Researcher: A tryptophan lies among the nonpolar side chains at this site on a ComF family protein from Spirulina. How does the minibinder meet it?

The target sequence is: MTNWWYGLLRLILQGNCPLCDRTAEDLLCSSCLGKLEDCRHPHPYQQGKYFGVLRWGRYDGVLKRAIATMKYENHPELAELLGDELGQLWLSTTTRPLPKMTVVPLPMNPQKRAKRGFDQAELIARSFCDRTKLPCKPQGLLRARETQALFELNPQERKETLKNAFSLGKDFQKRLPRSPILLIDDIYTTGATVQEARRTLKRHQIQVAGVAVVATPQANMKSKTQSGKK

The starting binder is: MSDDDREMAVREALRESPRYRERMERHIGPDAGIFHWGYPLWQVQQHLRRKGLDPLSPANLDRVADEDIDARLRELAAQ

Modeller: Binder helix 3 sets Phe35 against that residue, the target's Trp90, while helix 1 reaches the target's Tyr50, Arg198 and Lys202. Every structure and binding effect here is computed by a predictive model, not measured.

Researcher: What does W42F do? The binder's Trp42 rests against the target's Arg178, Pro180 and Gln207.

Modeller: It gives a predicted gain and becomes the parent, the design that later variants build on. Phe42 keeps those neighbours and adds the target's Ser179, while binder Arg15 gains a hydrogen bond to the target's Lys49 backbone. The smaller ring may fit this loop more closely.

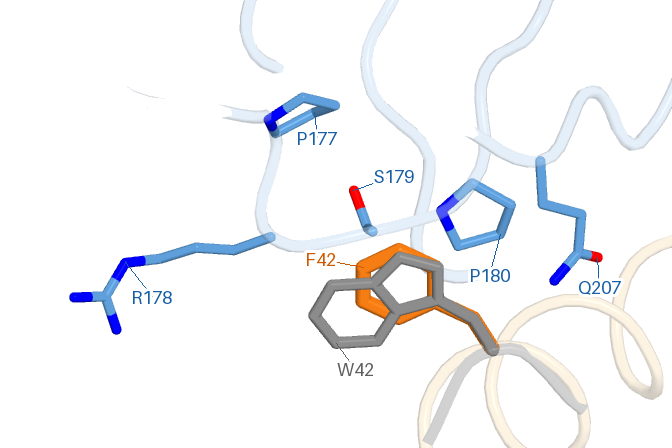
W42F beside target Arg178, Pro180 and Gln207, with the old side chain gray, the new one orange and target residues blue. Throughout, dashed lines are the polar contacts of just the one model drawn; some don't hold up in repeat predictions, and the text doesn't count them.

Researcher: And F35L+F42L? Phe35 nestles among the target's Trp90, Pro99, Met101 and Ala209, and Phe42 lies along its Pro180 loop.

Modeller: That is a large predicted loss, with no reliable placement of the binder. Leucines may cover these surfaces less fully than rings, though either replacement could be responsible.

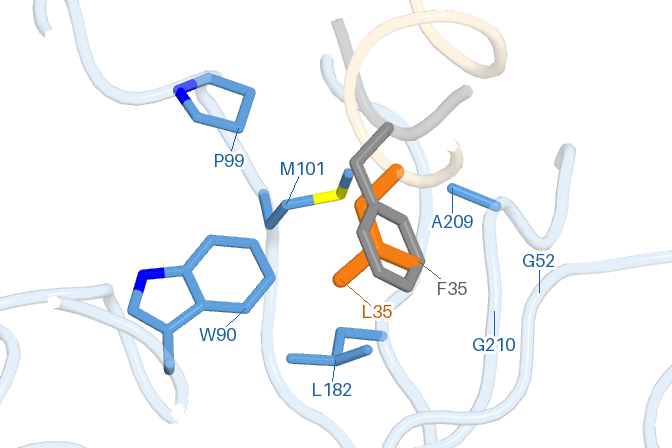
F35L among target Trp90, Pro99, Met101 and Ala209.

Researcher: What about I34L+Q45E? Ile34 contacts the target's Tyr45 and Gln47, and binder Gln45 grazes the target's Gln207.

Modeller: The pair is predicted to impair binding, and the bound arrangement is uncertain. Altered branching or the new negative charge could be the cause.

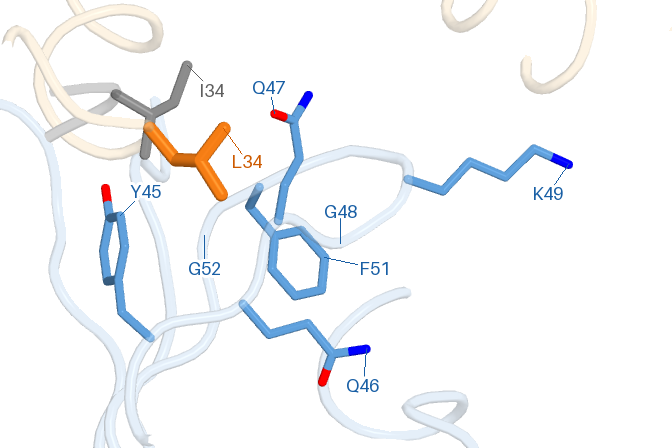
I34L near target Tyr45, Gln47 and Phe51.

Researcher: In R11Y+I34V, that same isoleucine changes along with Arg11, which hydrogen bonds to the backbone of the target's Tyr50 and Val208. What follows?

Modeller: A predicted gain, and both replacements are kept. Tyr11 lies against the target's Lys49 and Tyr50. Val34 adds contact with the target's Tyr50 and Phe51 and a backbone hydrogen bond to its Tyr45. These may outweigh the lost salt bridges to target Arg198, but neither replacement can be credited alone.

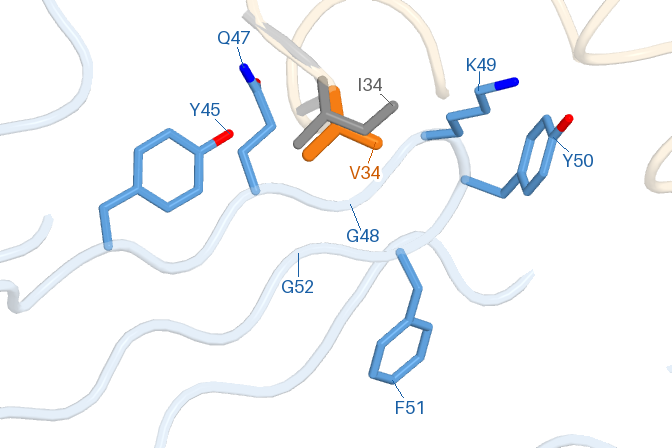
I34V beside target Tyr45, Gln47, Tyr50 and Phe51.

Researcher: Does A77V matter? Ala77, in helix 5, only just reaches the target's Pro97.

Modeller: Predicted binding is essentially unchanged, so alanine stays. Valine makes fuller contact with that proline, perhaps too peripheral to count.

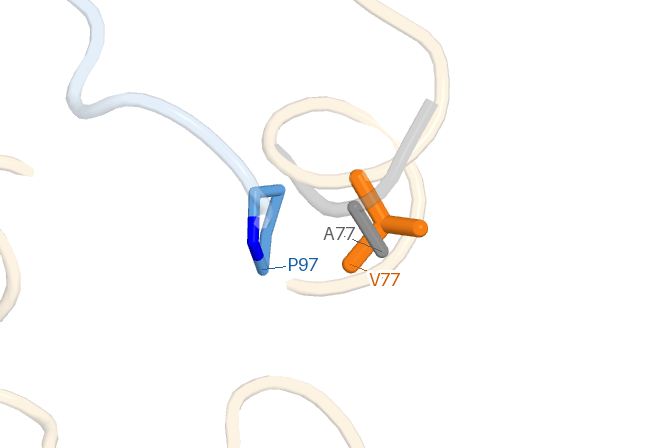
A77V next to target Pro97.

Researcher: How about H36Y? His36 hydrogen bonds to the target's Pro97 backbone and leans on its Pro99.

Modeller: It is predicted to impair binding severely, leaving no dependable model of the complex. Tyrosine is probably too long to reproduce the hydrogen bond made by the compact imidazole.

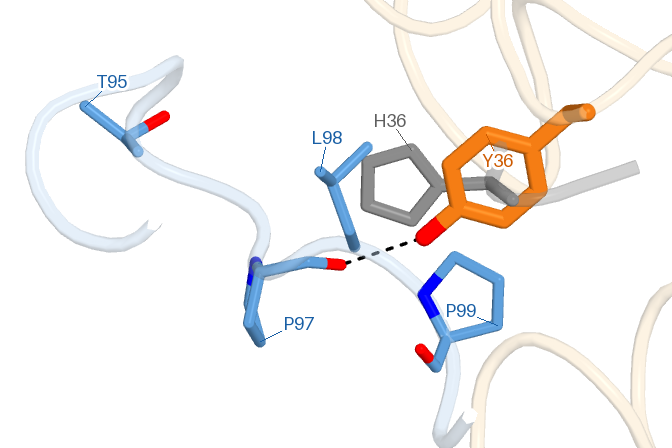
H36Y beside target Thr95, Pro97 and Pro99.

Researcher: And R49I+Q79D? Binder Arg49 hydrogen bonds to the target's Gln205, and Gln79 touches the target's Lys100.

Modeller: The prediction stays about level, and the parent stands. Ile49 keeps the contact without the hydrogen bond, while Asp79 forms a salt bridge with that lysine. These and other shifts may cancel.

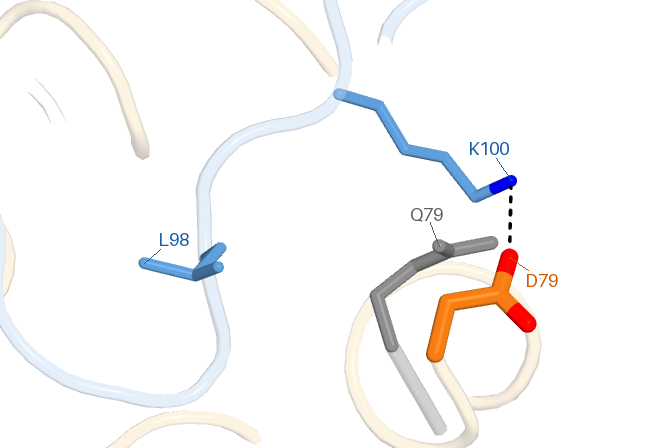
Q79D near target Leu98 and Lys100.

Researcher: What happens with Y11L+F35A? Tyr11 meets the target's Lys49 and Tyr50, and Phe35 occupies its Trp90 pocket.

Modeller: A large predicted loss results, and the binder's position becomes doubtful. Alanine would leave the pocket mostly empty, a plausible cause, although Leu11 may contribute.

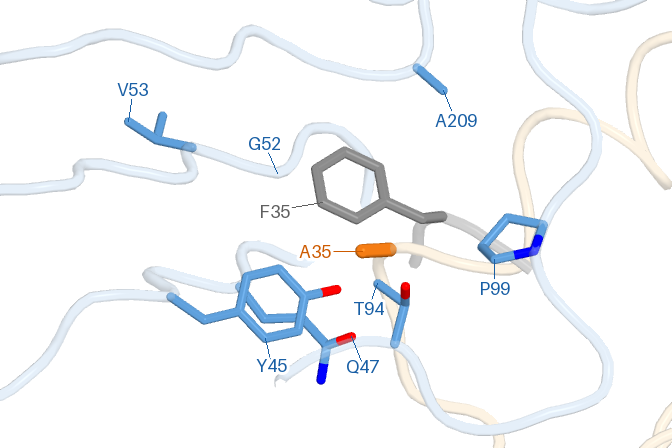
F35A, overlaid on the parent's pose, near target Tyr45, Pro99 and Ala209.

Researcher: Consider G33A+Q79Y. Gly33, just before helix 3, skims the target's Tyr45 and Gln47, while Gln79 lies against its Lys100.

Modeller: This variant is predicted to impair binding. Ala33 contacts the target's Tyr45, and Tyr79 spreads over its Leu98, Pro99, Lys100 and Leu134. The added contacts don't explain the loss.

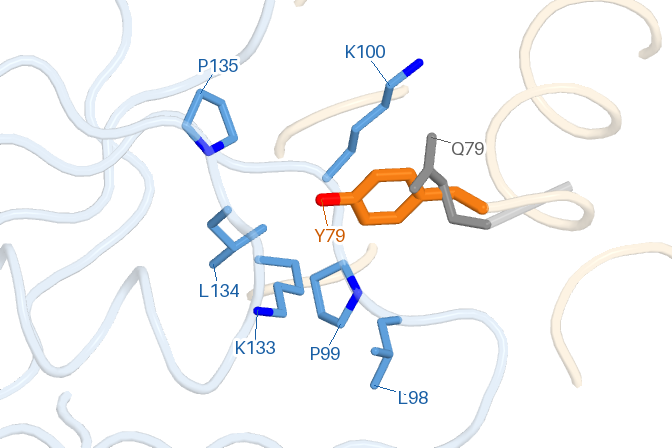
Q79Y beside target Leu98, Pro99, Lys100 and Leu134.

Researcher: What of E7K+E75D? Glu7 makes a salt bridge with the target's Lys202, and Glu75 hardly reaches its Lys100.

Modeller: The predicted loss is large, with no trustworthy docking. Lys7 would put a positive charge beside another, which likely hurts, but this pair doesn't separate it from Asp75.

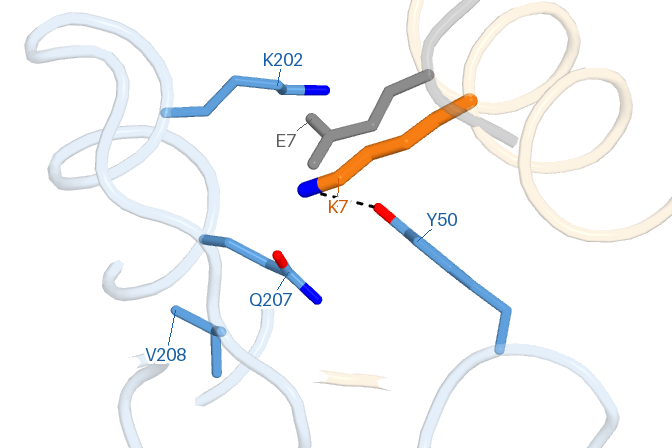
E7K near target Tyr50, Lys202 and Gln207.

Researcher: And R15L, where the arginine hydrogen bonds to the target's Lys49 backbone?

Modeller: That brings a predicted loss. Leu15 only brushes the lysine, and its side chain cannot donate a hydrogen bond, which is the likely reason.

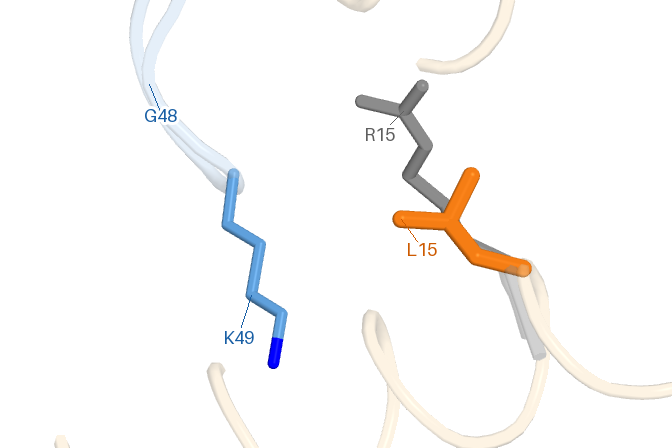
R15L beside target Gly48 and Lys49.

Researcher: How does E7K+F35L fare? It changes the binder residues facing the target's Lys202 and its Trp90 pocket.

Modeller: It is predicted to impair binding greatly, and no clear binding mode emerges. Charge repulsion and poorer pocket filling could both play a part.

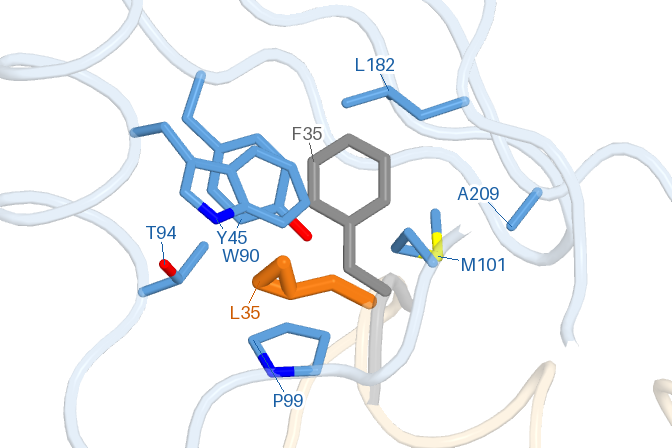
F35L, superimposed on the parent's pose, among target Trp90, Pro99 and Met101.

Researcher: What about E7R alone, again replacing the partner of the target's Lys202?

Modeller: A large predicted loss follows, with the binder's placement unresolved. This isolates position 7. Both basic replacements fit the inference that the positive patch around the target's Arg198 and Lys202 favors an acid opposite it.

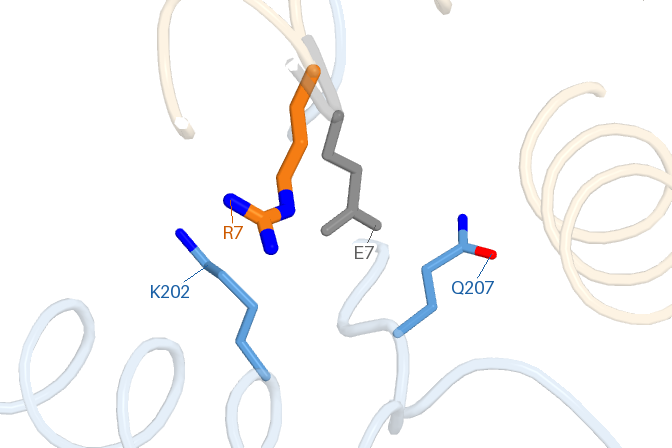
E7R next to target Lys202 and Gln207.

Researcher: And F35Y+H36F? Phe35 sits by the target's Trp90, and His36 bonds to its Pro97 backbone.

Modeller: Together they are predicted to impair binding sharply, and the new contacts cannot be trusted. Tyr35 would bring a hydroxyl into nonpolar surroundings, and the Phe36 ring lacks a hydrogen bond donor. Either might suffice.

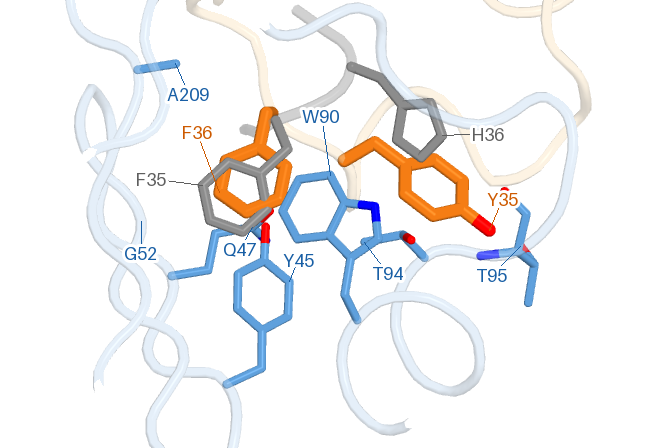
F35Y+H36F, laid over the parent's pose, near target Tyr45, Trp90 and Thr95.

Researcher: What does F42Y do? Phe42 lies along the target's Arg178, Ser179 and Pro180, with a backbone hydrogen bond to its Gln207.

Modeller: It yields a large predicted gain and becomes the parent. Tyr42 keeps those contacts, hydrogen bonds to the target's Pro177 backbone and reaches its Ile206. Binder Gln43 and Gln79 also gain hydrogen bonds to the target's backbone, though a few contacts elsewhere go. The hydroxyl probably anchors a ring that already fits the loop.

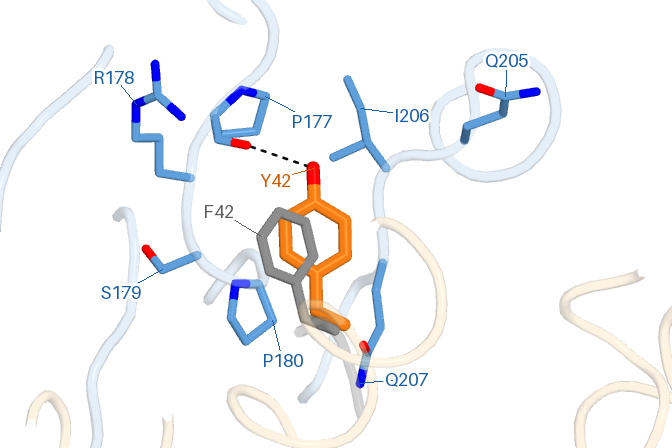
F42Y beside target Pro177, Arg178, Pro180 and Ile206.

Researcher: How about V34Y+G38F? Val34 touches the target's Tyr45, Gln47, Tyr50 and Phe51, and Gly38 makes a backbone hydrogen bond to its Gln207.

Modeller: The pair is predicted to improve binding and is carried forward. Tyr34 hydrogen bonds to the target's Gly52 backbone, and Phe38 covers its Pro180, Gln207, Val208 and Ala209. In helix 1, Tyr11 loses its contacts, while Asp4 and Asp5 form salt bridges with the target's Arg198 and Lys49, respectively. The rings may fill unused space, but their separate shares are unknown.

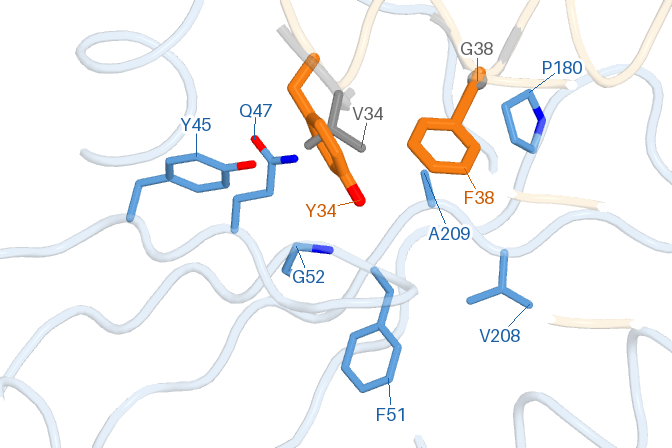
V34Y+G38F with target Tyr45, Gly52, Pro180 and Ala209.

Researcher: And S57D? Ser57 sits in a binder loop without lasting contact with the target.

Modeller: There is no appreciable predicted change, so serine remains. Asp57 also stays clear of the target, presumably the reason its charge matters little.

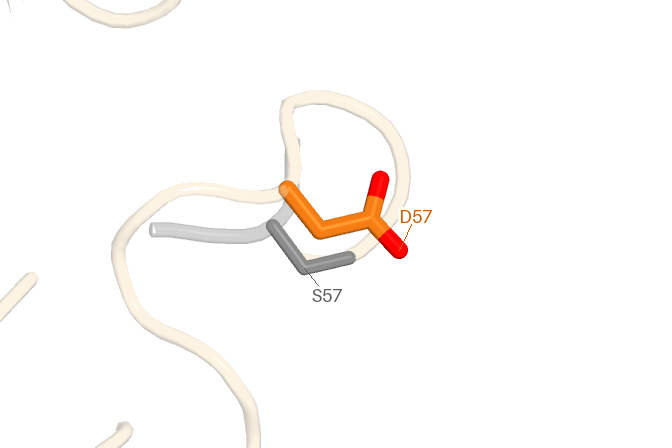
S57D, with no target residue near enough to be drawn.

Researcher: Which design comes out best overall?

Modeller: The one carrying R11Y+I34Y+G38F+W42Y, a large predicted gain over the start, with a confidently modelled interface.

Its sequence is: MSDDDREMAVYEALRESPRYRERMERHIGPDAGYFHWFYPLYQVQQHLRRKGLDPLSPANLDRVADEDIDARLRELAAQ

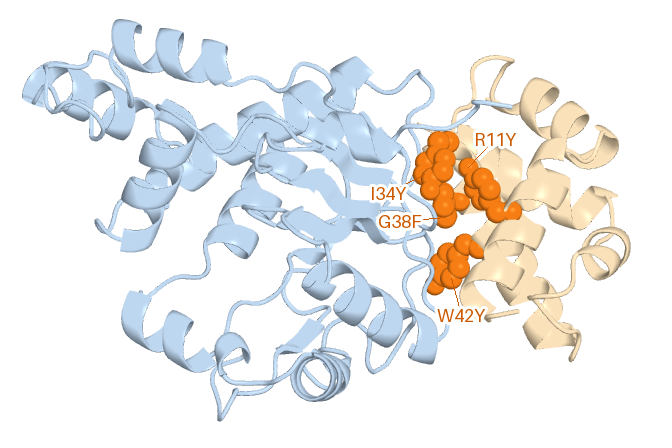
The whole final complex, with the target pale blue, the binder pale orange and side chains that differ from the start as orange spheres.

Researcher: So what does this target want from a binder?

Modeller: The predictions favor an aromatic face on helix 3 that combines nonpolar contact with hydrogen bonds to the target's backbone. Binder position 42 is clearest: phenylalanine is preferred to tryptophan, and tyrosine much more so, apparently because it bonds to the target's Pro177. Position 36 favors histidine over tyrosine beside the target's Pro97. Phe35 fills the target's Trp90 pocket, and every variant replacing it shows a large predicted loss, though none changes it alone. Tyr34 and Phe38 are favored as a pair.

On helix 1, the predictions favor an acid at position 7, facing the target's Arg198 and Lys202, and arginine over leucine at position 15. They argue against a positive charge at 7, a larger ring at 36 and, less directly, a smaller or more polar side chain at 35. The replacements at peripheral positions 57 and 77 offer no predicted benefit, and extra contact alone does not ensure one.